Substitutions in a minibinder against a Paenibacillus head-to-tail stopper

The starting design is a 76-residue helical minibinder, modelled with its second and third helices lying against strands and loops of the target, the head-to-tail stopper from Paenibacillus.

Target sequence: MPMGISLRQQVTVYPPDSDDPNNPTPDSDPFKLRCRFQEGTEVVSDQHGREVVSSAQIFLDKFANVSAASEYEYVDETGAARRYTTVTTARKRWLNGKTILTVVYVK

Starting design: SPESNRRMAALVDRAVAYVAEQAKRLTRIDILPAMVQHYERLLAQASPENIPILQNMERRFDAIEARVDARDAANQ

A model of the two together, with the target as the first chain:
């Protein structure tokens, strides 16, 4: 079966809460993004150079509003909801520097 | 070497054709992962002399993305 046929997958993004009284930010409600959700084990390097295993990848628009502290909820075709945490985020670019895709590796 | 460039150009042509065919039925968010996958696979095996061929691939992928984006906007 060809990958990428699902045109209408969505993920709910849960932005990090700010509990820091010295650097408060407005609370951000969860929001949905169109995506392609792909289960699959990948070994990736985190921001500290450590190898970490991700269990899924979320393909998003090139400038998706996501951060390293975001969490995600994906509801599959059976209605089962699963919650994921960010392993790392990669902005994929051409050699000329143009950003073309955001990939979030989650576990 | 001319042989290395011909090989890479053929691989690029094949990948672009495959993505172009998928783009007839897929939205932008669905074709971008395929573009990146093909691009990174060929970049990993490219020699420095092949770089202009990969830059051509980038332009051809960008053209496909633009066509899909325009089509998706027209269908809203």

Helix 2 runs from a salt bridge with target D61, across the target's nonpolar F59, I100 and L101, to another salt bridge with target K92. Side chains from helices 2 and 3 gather around the target loop carrying W94 and L95. All structures and effects on binding described here are computed predictions rather than measurements.

1. The first step is V36R, in helix 2, where valine rests against target K92, I100 and L101. For this variant, we would expect binding to be weaker than the starting design's. The arginine cannot be placed reliably, but a long, positive side chain probably suits neither the two aliphatic neighbours nor the lysine.

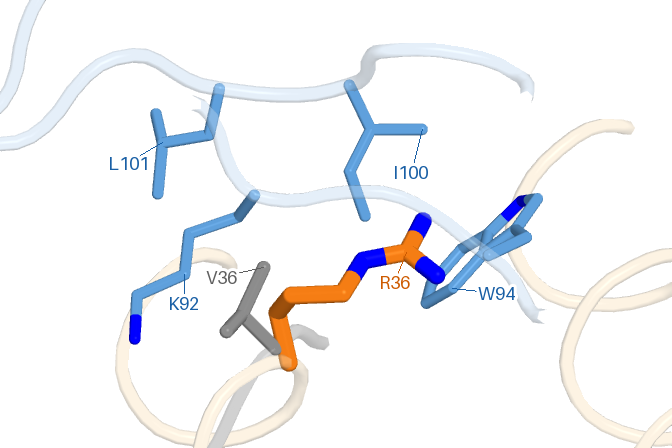
V36R is overlaid on the earlier design's pose, with the old side chain gray, the new one orange and target K92, W94, I100 and L101 blue. Each close-up shows one of several predicted models, with close polar atoms joined by dashes; the description keeps to bonds found in a majority of the models.

2. Y39F removes the hydroxyl from a helix 2 tyrosine that lies against target W94 and hydrogen-bonds to the backbone of target L95. The variant is predicted to be about as effective a binder as the running best, and is not kept. Phenylalanine touches both target residues, and binder E58 replaces L43 against target L95, so new packing may offset the lost bond.

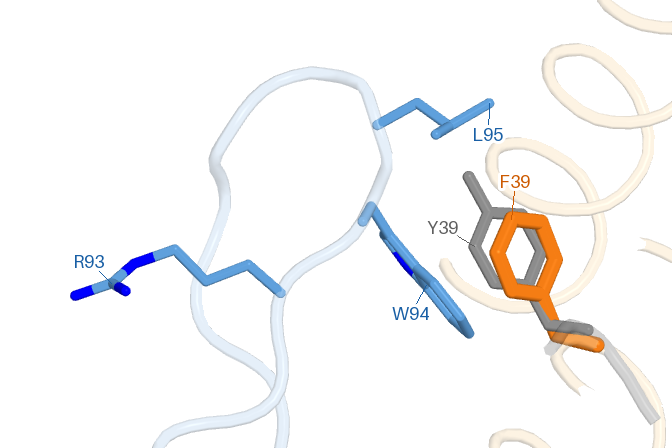
Y39F is shown with target R93, W94 and L95.

3. L32Y replaces a helix 2 leucine that contacts target L101. If it is applied, binding is expected to go down. The model gives no dependable arrangement for the variant, though a bulky ring with a polar tip may fit this nonpolar contact poorly.

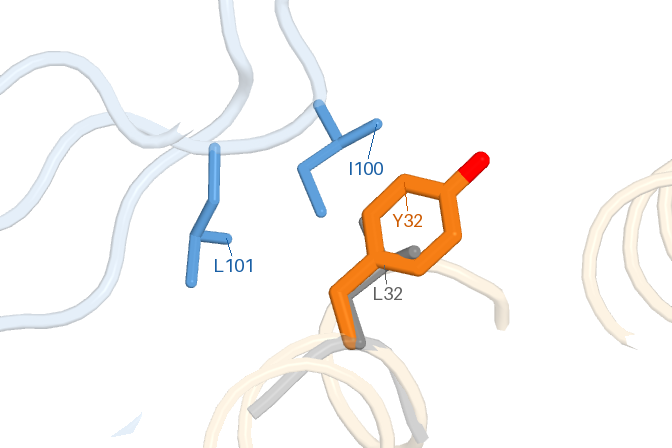
L32Y appears beside target I100 and L101.

4. I51L moves the branch point of a helix 3 side chain that leans on target L95. We would expect this variant to bind more weakly than the running best. Its contacts are uncertain, but because both residues are nonpolar and equal in size, the result suggests that shape matters here.

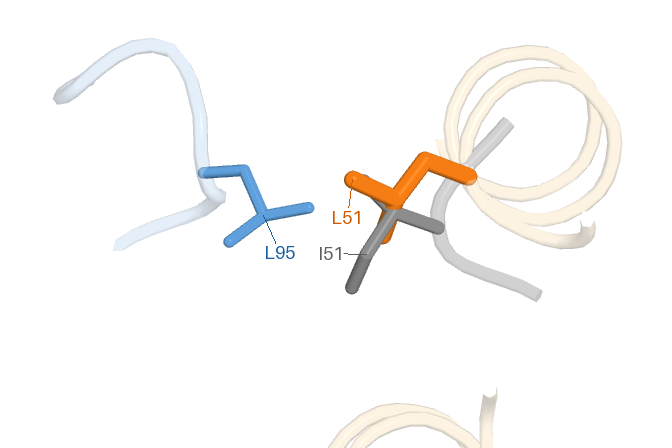
I51L is drawn with target L95.

5. E49G removes a helix 3 side chain that has no consistent contact with the target. The variant is predicted to bind about as well as the running best, and is set aside. Glycine likewise stays clear of the target, which may explain the tolerance, while binder R28 comes near the similarly charged target K62.

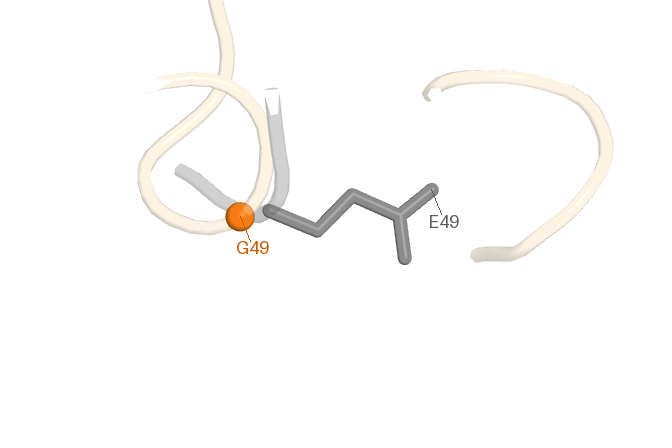
E49G is shown with no target residue close enough to draw.

6. L26V shortens a binder loop residue that only grazes target G4 and L7. With this substitution, predicted binding stays roughly flat, and the running best is unchanged. Valine makes no lasting contact, suggesting that the leucine's light touch contributes little in this design.

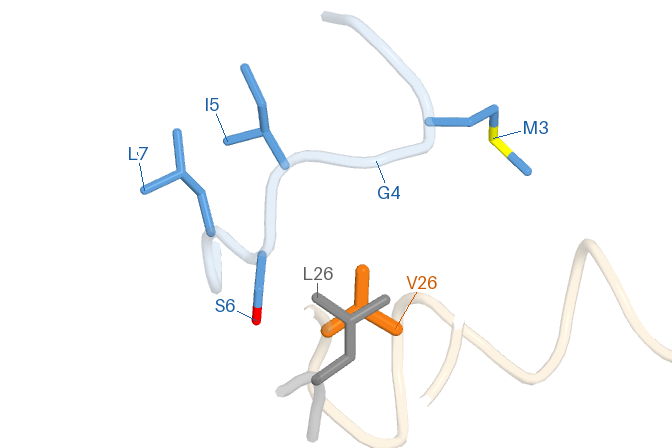
L26V appears with the target stretch from M3 to L7.

7. E58F replaces a helix 3 glutamate that lies against target W94 and hydrogen-bonds to the backbone of target L95. For this variant, we would expect weaker binding than the running best's. No trustworthy placement emerges, but a phenyl ring cannot stand in for a carboxylate as a hydrogen-bond acceptor, which is a plausible cause.

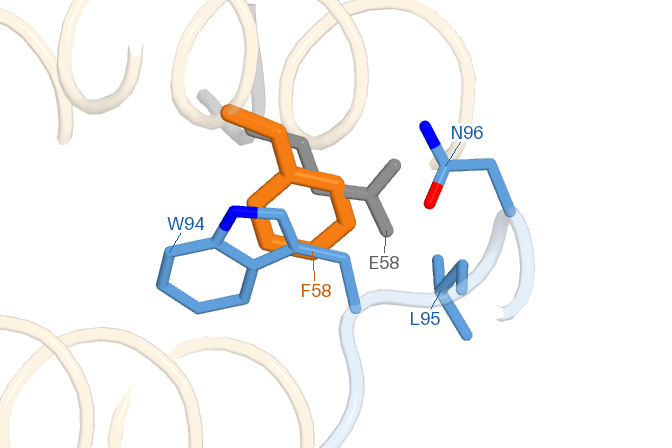
E58F is shown with target W94, L95 and N96.

8. K24P replaces a lysine late in helix 1 that makes no regular contact with the target. The variant is predicted to be a far stronger binder and becomes the running best. Proline makes no regular contact either. Elsewhere, binder L26 meets target M3, binder R28 nears target K62, and binder L32 loosens from target L101. These shifts do not readily explain the gain, although proline may restrict the backbone and favor a useful shape in the following loop.

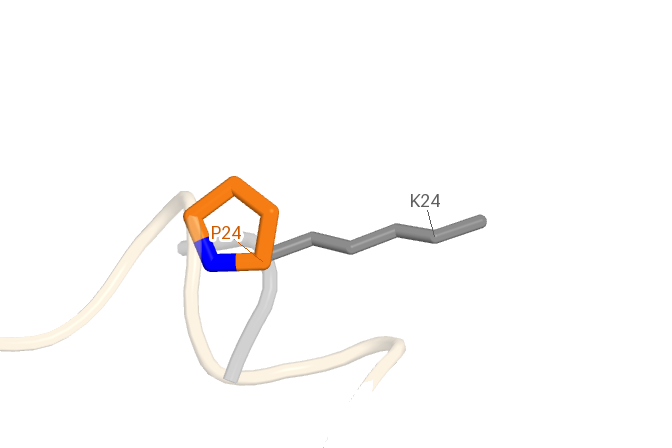
K24P is shown with no target residue within drawing range.

9. V36N, made with K24P now in place, puts an amide where valine meets target K92, I100 and L101. If it is applied, binding is expected to fall sharply. Asparagine keeps the same neighbours, and some packing is gained elsewhere, but binder D62 loses its hydrogen bond to target W94 and binder L26 leaves target M3. As with arginine, the likely cost is placing a polar group on a nonpolar patch.

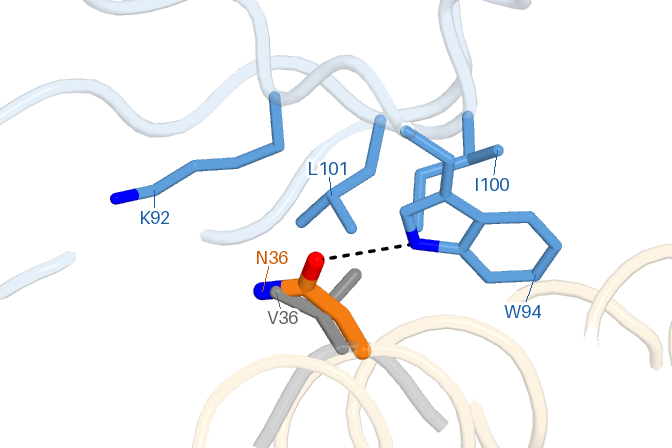
V36N is drawn among target K92, W94, I100 and L101.

10. R25V replaces a helix 1 arginine that just brushes target L7. We would expect binding to be far weaker than the running best's. Valine has no persistent target contact, and binder L26 parts from target M3. So small a change hardly explains the result, though a β-branched residue beside the proline might distort the end of the helix.

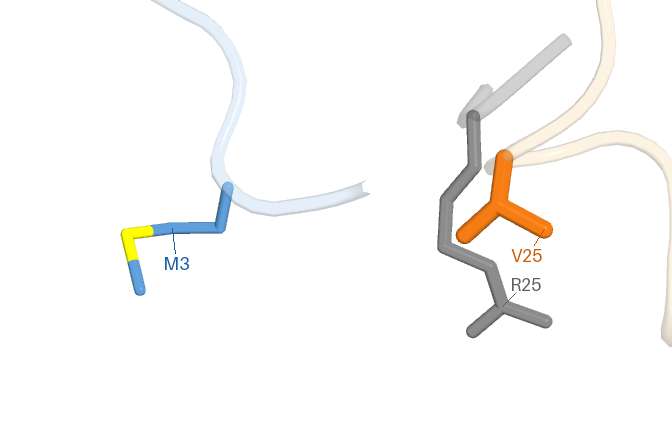
R25V appears with target M3.

11. E65H replaces a helix 3 glutamate that forms a salt bridge with target K62 in the running best. The variant is predicted to be a much weaker binder. Its position on the target is unresolved, but a mostly neutral histidine would presumably forfeit the charge pairing.

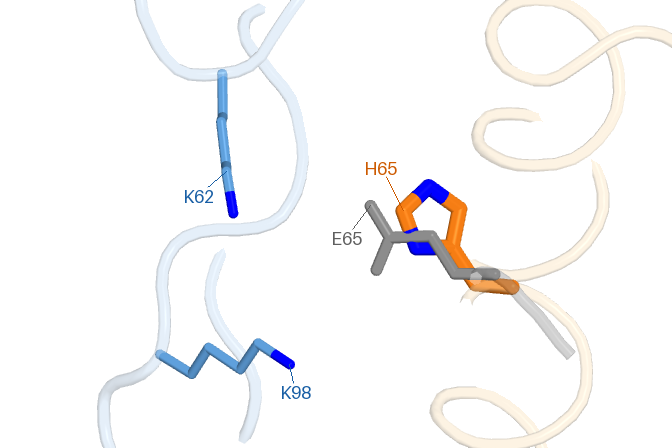
E65H is shown with target K62 and K98.

12. V36F enlarges the side chain seated on target K92, I100 and L101. If it is applied, predicted binding stays about level, so valine is retained. The ring contacts the same residues, while binder E40 loses its packing and salt bridge with target K92. Taken with arginine and asparagine, this suggests that nonpolar character matters more than size at position 36.

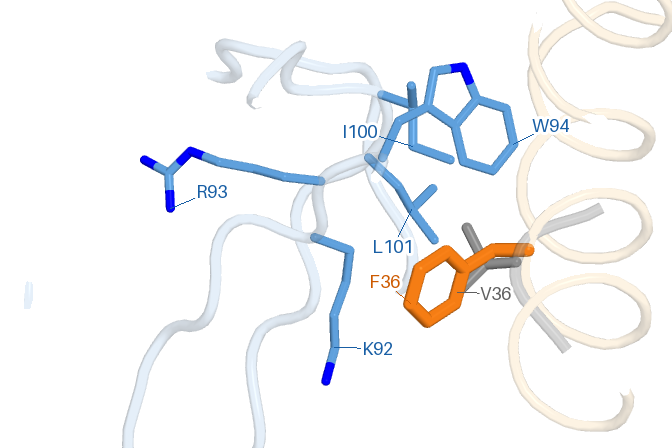
V36F is drawn with target K92, R93, W94, I100 and L101.

13. F61D exchanges a helix 3 ring that rests on target W94 for a short acid. For this variant, we would expect much weaker binding than the running best's. The model settles on no reliable complex, but the substitution probably strips nonpolar cover from the tryptophan and leaves a charge beside it.

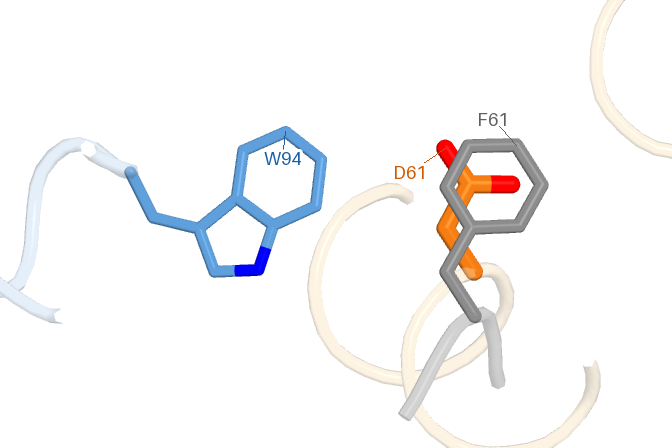
Binder F61D appears beside target W94.

14. E58K reverses the charge of the glutamate that touches target W94 and bonds to the backbone of target L95. The variant is predicted to be a far weaker binder than the running best. Its contacts cannot be assigned with confidence. The lysine side chain, like that of phenylalanine, lacks an acceptor oxygen, so both results point to a role for the carboxylate.

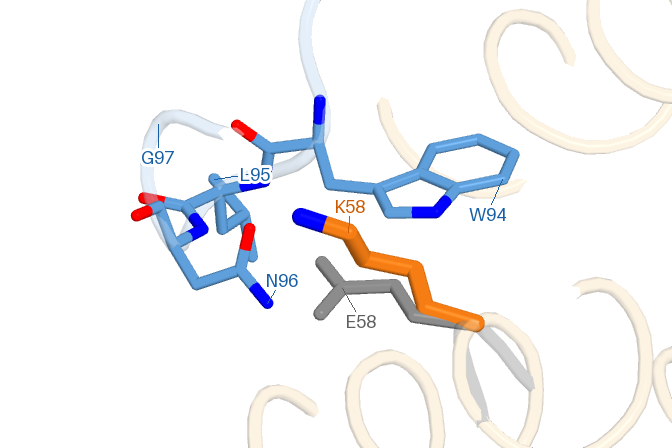
E58K is overlaid on the earlier design's pose, with target W94, L95, N96 and G97.

15. E40T shortens and neutralizes the helix 2 glutamate that lies along target K92 and pairs with its charge. If it is applied, binding is expected to drop steeply. The resulting geometry is uncertain, but threonine cannot form the salt bridge and is also less suited to a helix.

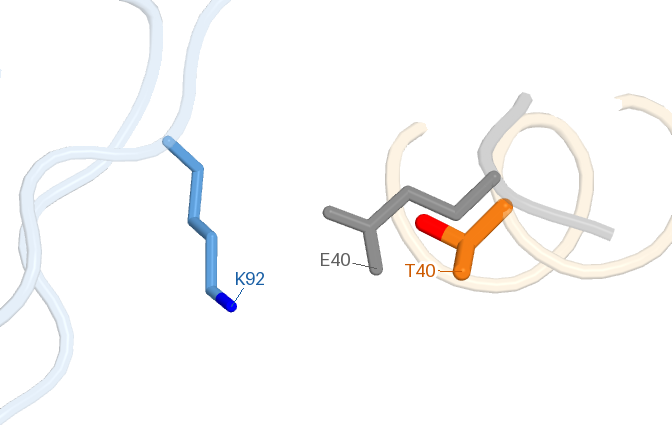
E40T is shown with target K92.

16. L32H replaces a leucine that now only skims target D61, I100 and L101. We would expect binding to be much weaker than the running best's. The variant has no dependable placement, and the leucine's light contacts do not explain so large an effect. Together with L32Y, the result suggests that rings bearing polar groups are unwelcome here.

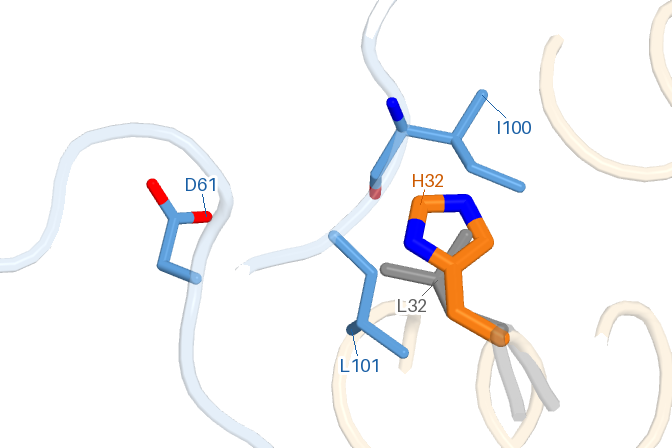
L32H is drawn with target D61, I100 and L101.

17. E40A trims the glutamate paired with target K92 to a methyl group. The variant is predicted to be a far weaker binder than the running best. Its contacts are again unresolved. Because alanine favors helices, the loss it shares with threonine more likely reflects the missing long, acidic side chain than a disturbed helix.

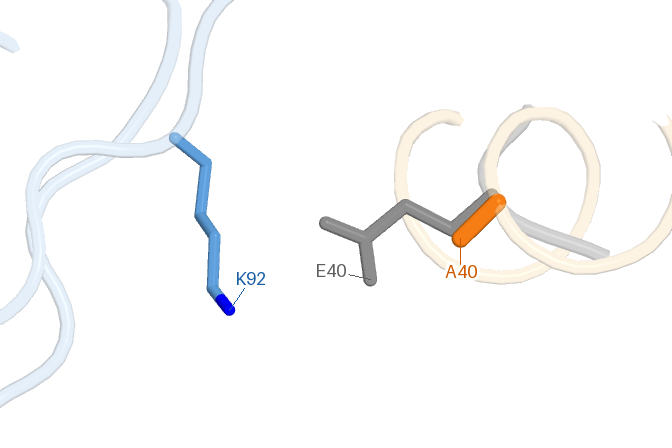
E40A appears with target K92.

18. P33I replaces a helix 2 proline that sits against target F59 and L101. If it is applied, predicted binding rises greatly, and the variant becomes the running best. Isoleucine keeps both contacts and also reaches target R36. Binder T27, I29 and L32 gain packing against target S6, F59 and D61 respectively, while binder L26 leaves target M3 and binder I29 leaves target L60. The larger side chain probably covers the strands better, and restoring a backbone NH may steady the helix.

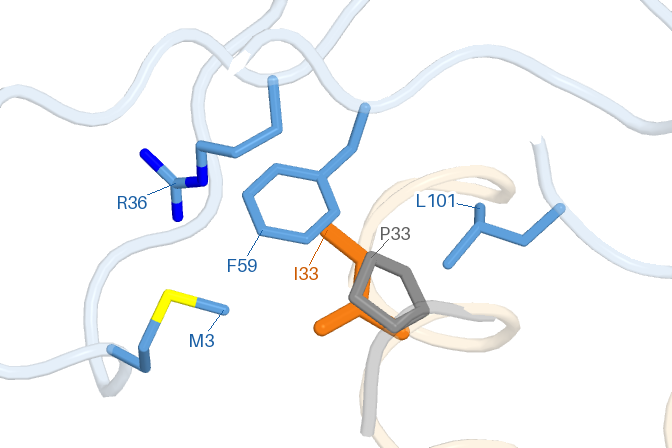
P33I is shown with target M3, R36, F59 and L101.

The best design overall is K24P+P33I, which is predicted to bind far more strongly than the start and has a confidently modelled interface.

Final design: SPESNRRMAALVDRAVAYVAEQAPRLTRIDILIAMVQHYERLLAQASPENIPILQNMERRFDAIEARVDARDAANQ

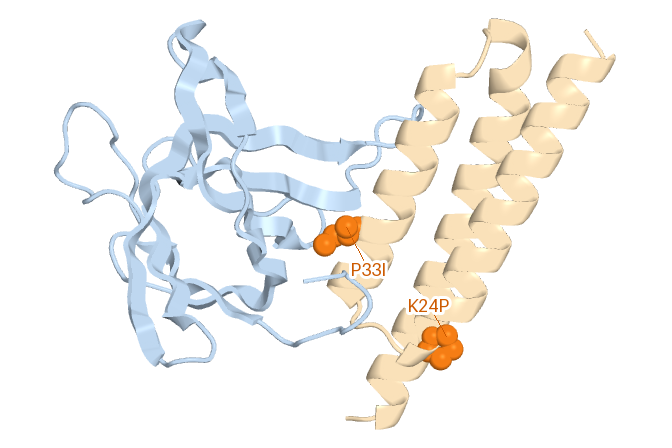
The whole final complex is shown with the target pale blue, the binder pale orange and the side chains that differ from the start as orange spheres.

Against this target, the predictions favor a nonpolar face on helix 2 covering target F59, I100 and L101, with isoleucine at 33, leucine at 32, and valine or phenylalanine at 36. Around target W94 and L95, they favor tyrosine or phenylalanine at binder position 39, isoleucine at 51, phenylalanine at 61 and a hydrogen-bonding glutamate at 58.

They also favor glutamates at binder positions 40 and 65, facing target K92 and K62, although V36F loses the former pairing without an evident net cost. Binder R28, D30 and D62 form further modelled salt bridges with target D61, R36 and K98 respectively, but no step tests them. At the end of helix 1, proline at 24 and arginine at 25 are preferred despite little direct contact. The predictions argue against polar or charged groups at binder positions 32, 36 and 61, and against giving up the acids at 40, 58 and 65.